# Mutations in a minibinder against a Hungatella ATPase

The target is an ATPase from Hungatella.

Target sequence: MNCSALYFLYWPYYMENIVYMELLRRGYQVTVGKSGEREVDFIGARQKEKLYIQVFYLLASADTISRKFGVYDLIRDNYPKYVVSMDEFDFGRNGIKHKNIREFL

Starting binder: MSEEEKKLLQYLGQRAMLKIMLDIKSEKLRKKVFDKYQEKYKDNIEEMFKQHLKDAKIVANMTDEEIEKFFDENL

A model of the two together, with the target as the first chain:
């Protein structure tokens, strides 16, 4: 059987859908920033409130950590900035918070 | 089932599967468990999500060894 759609639904991919749906449930208008220079996975906005979320399965390498946190170098406002993953270690840095997805939900 | 009900089941089932994966420490076991679900429910994804909901409650607080045995016996 050749069904590549099932592999796009591989369980780490669930994390993106879960975060998206949870932001909607919390009343955010959600922008998905997947293209161009803005590669933040999700931007949640409501009233005068805004937050940024990067989602990744595991921050297993220095390159991955640098890339997921480095996206925020171009976003210079003071709205909360998160990296959410399955990691239990706190990788938070430079004012960017890391959360295990259990803590985020 | 309505489209809205299907989306809710998907969300709740995916959250349940995430809870199962958070309880597993081993990457190898995570892949094994997911592959078992996919094989058993390959053409019945809605039943897979319902099973995720049931299993997440059962495997809570289990060790990797206990989780592997549970899924070996039940999937």

All structures and binding outcomes here are computed predictions, not measurements.

## R15A

R15A is evaluated for its effect on binding, and the predicted call is strongly unfavorable. In the starting design, R15 on binder helix 1 forms a salt bridge with target E22 and lies against target I18 and L105. Alanine has neither the charge nor the reach, which may be why the variant cannot be placed reliably.

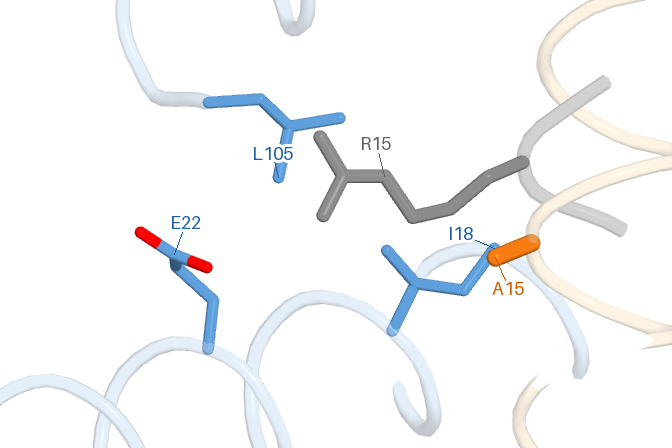
R15A, with the old side chain in gray, the new one in orange, and target I18, E22 and L105 in blue. Only one of the repeated predictions is pictured each time, with dashes for its possible hydrogen bonds; some don't hold up in repeat predictions, and the text doesn't count them.

## Q14S

Q14S is predicted to make the binder less potent than the running best, still the starting design. On helix 1, Q14 hydrogen-bonds to target N17 and touches target Y14 and I18. Serine keeps only the I18 contact and seems too short to reach N17.

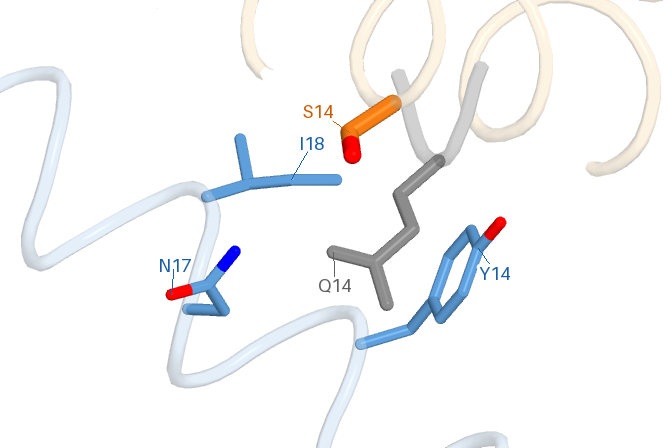
Q14S with target Y14, N17 and I18.

## E27I

The E27I variant is a keeper, predicted to bind better, and becomes the running best. This helix 2 position trades a hydrogen bond to target Y57 for nonpolar contact with target L58. Binder Q38 also gains contacts with target F8 and L9, and binder I45 with F8, so the benefit may not be purely local.

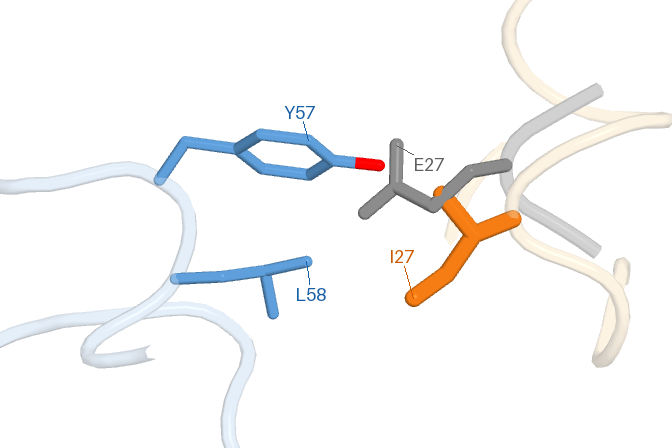
E27I with target Y57 and L58.

## M17Q

For M17Q, the computed call on binding is strongly unfavorable. M17 on helix 1 rests against target Y14, while the variant has no dependable bound structure. A polar amide probably suits that aromatic surface less well than methionine does.

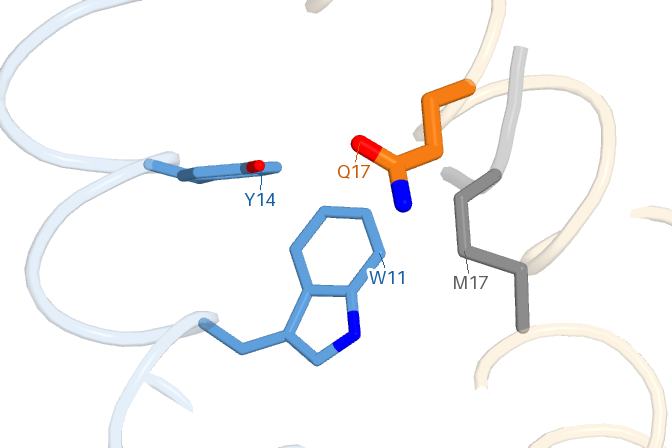
M17Q with target W11 and Y14.

## R15K

R15K is expected to weaken binding relative to the running best. Lysine touches target I18 but loses the salt bridge to target E22 and the contact with L105. Positive charge alone appears insufficient without arginine's longer reach and forked tip.

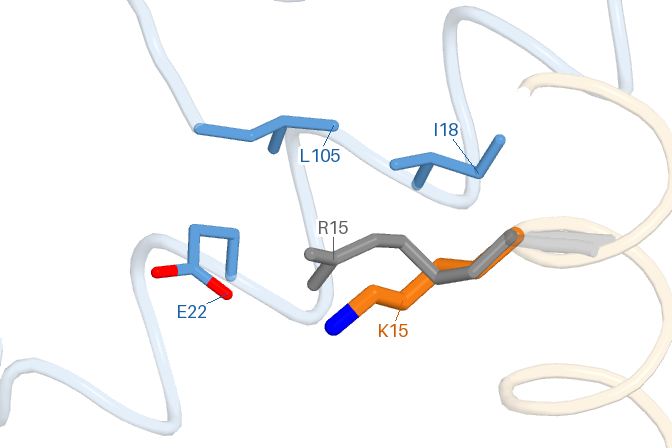
R15K with target I18, E22 and L105.

## M21K

The M21K variant is dropped, with far worse predicted binding. M21 on helix 1 sits against target W11, and with lysine no clear binding mode emerges. The cost of burying a charge beside that ring is a likely cause.

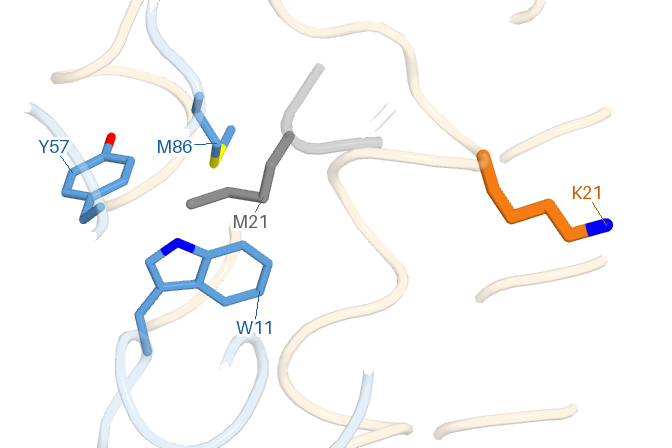
M21K overlaid on the earlier design's pose, with target W11, Y57 and M86.

## R30D

The modelled effect of R30D on binding is strongly unfavorable. R30 on helix 2 only grazes target Y57, L58 and M86, yet the variant cannot be positioned with confidence. Such light contacts do not explain so large a loss.

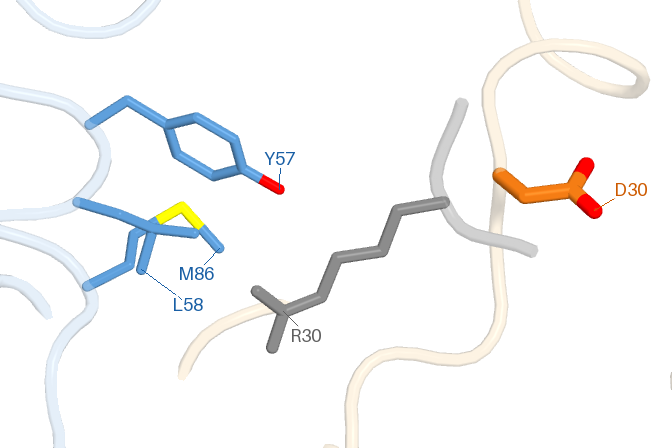
R30D overlaid on the earlier design's pose, with target Y57, L58 and M86.

## H52F

H52F is predicted to leave the binder about as potent as the running best, and is not carried forward. On helix 3, a hydrogen bond to target Y14 gives way to nonpolar contact with the same residue. Target W11 gains binder R30 and loses binder L18, so the exchanges may cancel out.

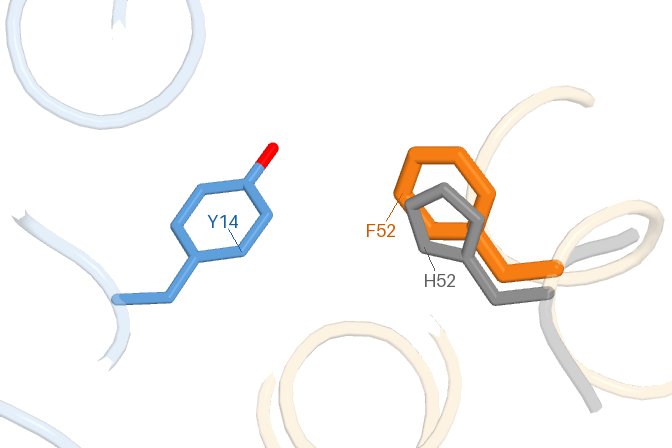
H52F with target Y14.

## L22D

The L22D variant is one to drop, expected to bind far worse. L22 on helix 1 nestles against target M86 and R102, whereas aspartate yields no trustworthy complex. Although R102 is positive, this spot seems to need a nonpolar side chain more than an opposite charge.

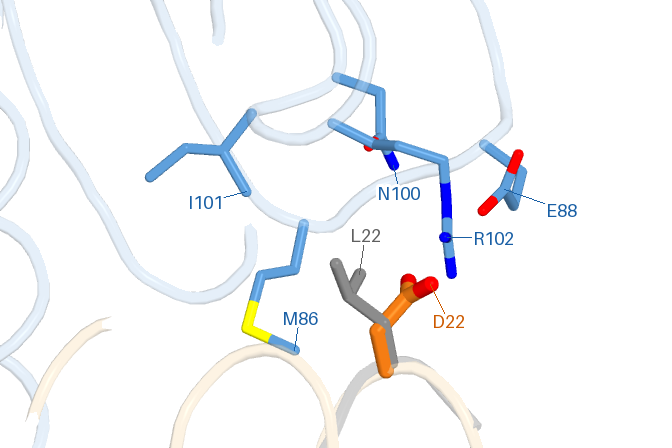
L22D overlaid on the earlier design's pose, with target M86, E88, N100, I101 and R102.

## Q14K

Q14K draws a strongly unfavorable binding prediction. It removes the amide that hydrogen-bonds to target N17, and the binder's placement becomes uncertain. A charge next to target Y14 and I18 may be why lysine fares worse than serine.

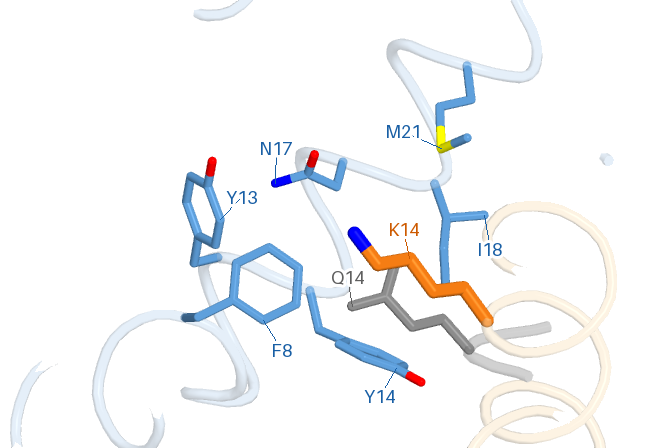
Q14K with target F8, Y13, Y14, N17, I18 and M21.

## D35N

D35N is predicted to make the binder more potent, and joins E27I in the running best. D35 on helix 2 has no steady partner, but asparagine hydrogen-bonds to the backbone of target C3, plausibly because its amide can act as a donor. Binder M21, R30 and K31 also gain contact with target Y7, while binder F34 and Q38 let go of target L9.

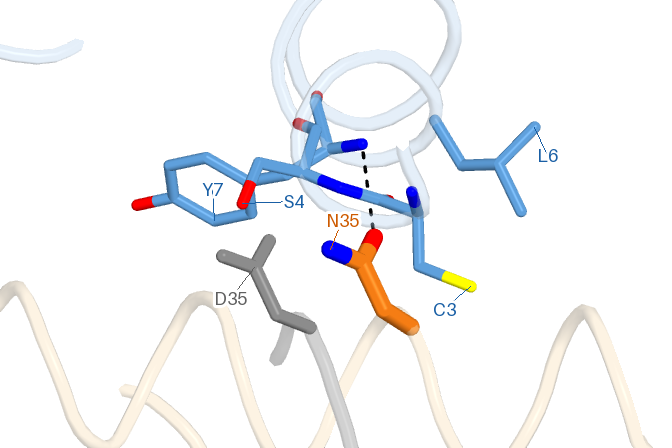
D35N with target C3, S4, L6 and Y7.

## M48Y

The M48Y variant is dropped, as its modelled binding is far worse. M48 on helix 3 just brushes target Y14, and tyrosine leaves the binding mode unresolved. The bulky ring might disturb the binder's own fold, but the contacts do not show a cause.

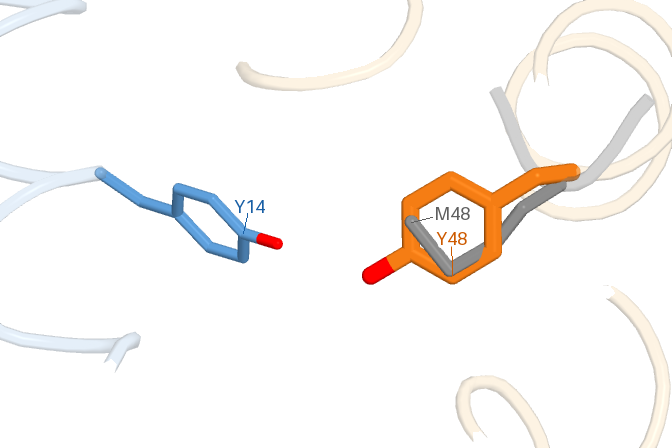
M48Y with target Y14.

## Q14M

For Q14M, the predicted call on binding is unfavorable. Methionine still lies against target Y14, N17 and I18 and also reaches target M21, but the hydrogen bond to N17 is gone. Binder Y11 and R15 lose target I18 as well. Added nonpolar contact apparently cannot replace the amide.

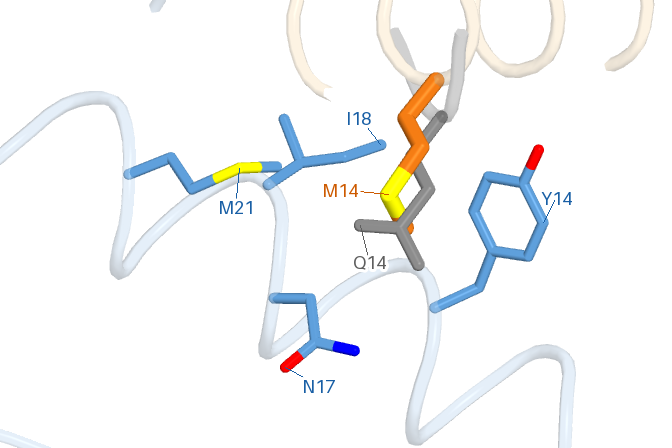
Q14M with target Y14, N17, I18 and M21.

## F49M

F49M is expected to leave potency about level with the running best, which keeps F49. On helix 3, phenylalanine only skims target Y14, and methionine settles against it more fully. That closer contact seems to add little.

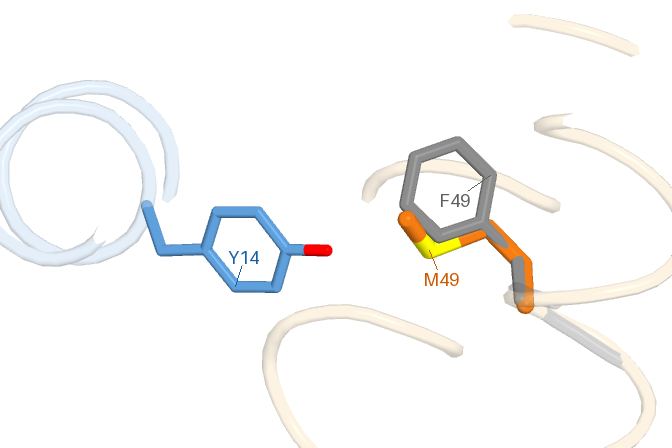
F49M with target Y14.

## Q38K

The Q38K variant is a drop, predicted to bind far worse. Q38 on helix 2 touches target L6 and hydrogen-bonds to target Y14, whereas lysine meets target L9 instead. Other binder residues gain target F8 and L9 but lose contacts with Y7 and W11, suggesting that the charge unsettles this largely aromatic patch.

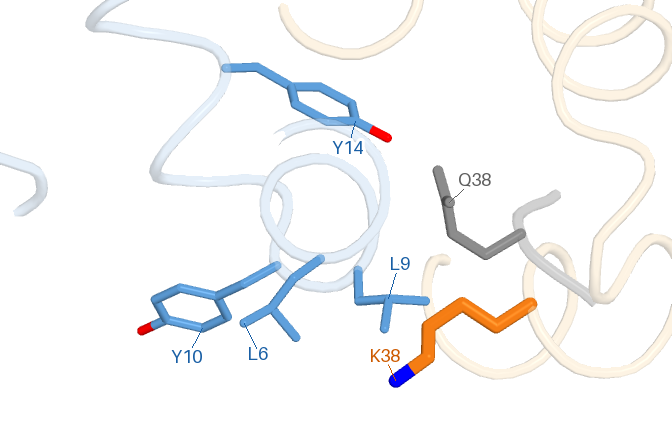
Q38K with target L6, L9, Y10 and Y14.

## F34L

The computed call on F34L is strongly unfavorable for binding. F34 on helix 2 fits among target L6, Y7, Y10, W11 and Y14, while leucine makes only a glancing contact with W11. Being hydrophobic is apparently not enough, and the cluster probably needs a broad, flat ring.

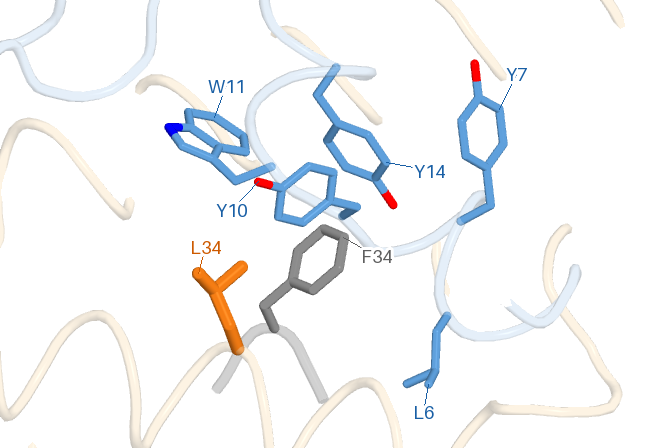
F34L with target L6, Y7, Y10, W11 and Y14.

## R15W

R15W is predicted to make the binder far less potent than the running best, and gives no convincing complex. Tryptophan could in principle cover target I18 and L105, but it cannot form arginine's salt bridge to target E22. As with alanine and lysine, losing that pairing is a likely cost.

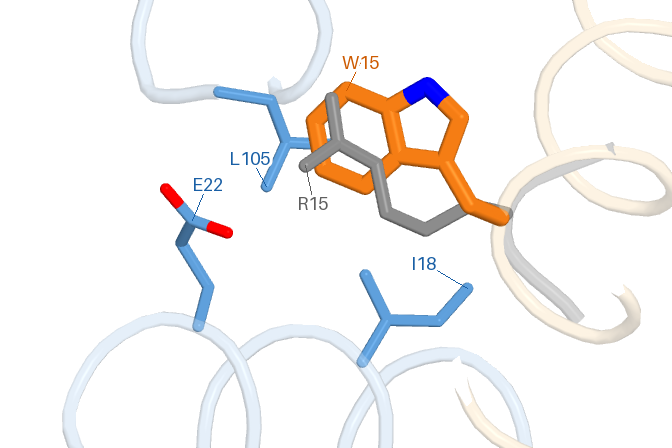
R15W overlaid on the earlier design's pose, with target I18, E22 and L105.

## Q38F

The Q38F variant is a keeper, modelled to bind better, and becomes the running best. Phenylalanine gives up the contact with target L6 and the hydrogen bond to target Y14, and lies against Y7 and Y14 instead. Binder M21 and F34 gain target F8, and binder N35 bonds to the backbone of target S4, though binder M21, R30 and K31 lose Y7. Lysine also loses the Y14 hydrogen bond, so the difference probably lies in how well a ring suits these tyrosines.

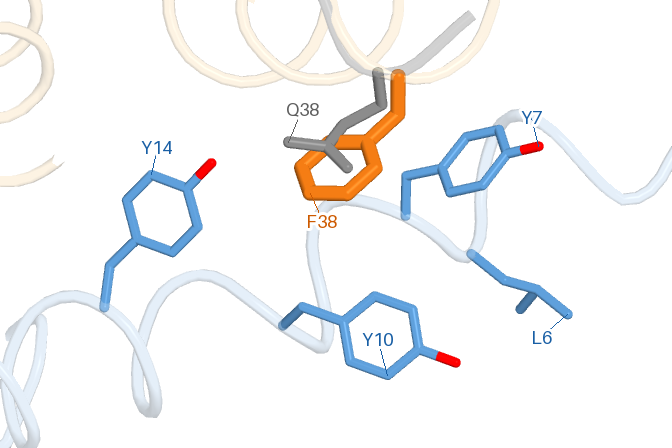
Q38F with target L6, Y7, Y10 and Y14.

## Q14I

For Q14I, the predicted effect on binding is strongly unfavorable, and no reliable bound arrangement is found. Isoleucine cannot make glutamine's hydrogen bond to target N17, and its branched shape may fit poorly beside target Y14 and I18.

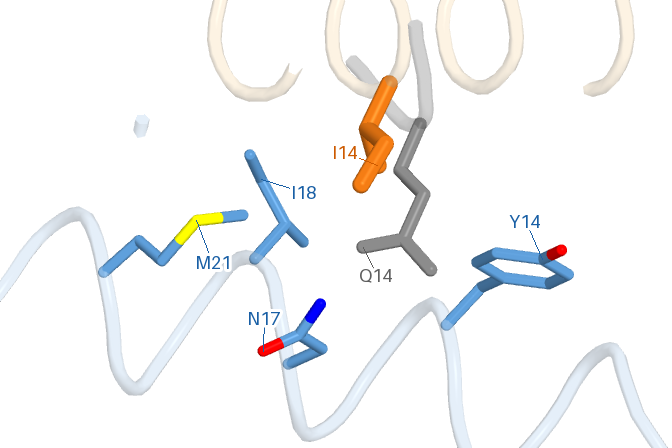
Q14I with target Y14, N17, I18 and M21.

## E27I, D35N and Q38F together

The best design overall carries E27I, D35N and Q38F, all on helix 2, and is predicted to bind far better than the start.

Final binder: MSEEEKKLLQYLGQRAMLKIMLDIKSIKLRKKVFNKYFEKYKDNIEEMFKQHLKDAKIVANMTDEEIEKFFDENL

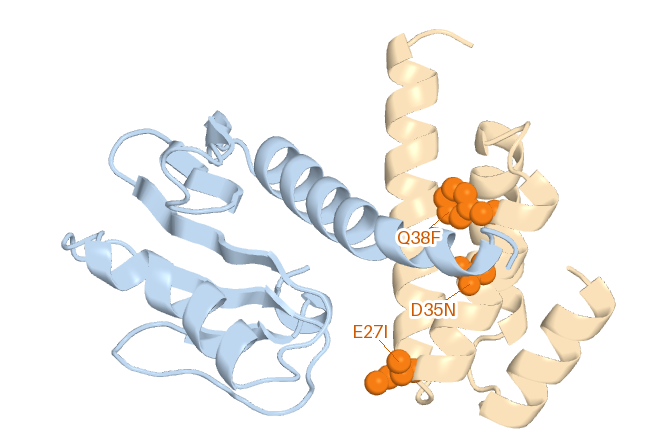
The final complex, with the target in pale blue, the binder in pale orange and the mutated side chains as orange spheres.

## What this target wants from a binder

On binder helix 1, the predictions favor glutamine at 14 to hydrogen-bond with target N17, and arginine at 15 to pair with target E22. Every replacement tried at either position does worse. Beside them, they favor nonpolar side chains: methionine at 17 and 21 for the surface around target W11 and Y14, and leucine at 22 by target M86. Binder Y11 and L18 also sit in the interface but are untested.

On helix 2, the predictions favor phenylalanine at 34 and 38 against the target's aromatic cluster, isoleucine at 27 beside target L58, and a neutral amide at 35 that bonds to the target backbone. Helix 3 tolerates F49M and H52F without gain.

They argue against putting a charge at binder positions 14, 21, 22 or 38, making 17 polar, or removing the ring at 34. R30D and M48Y are also best avoided, and show that a residue with little target contact is not necessarily free to change.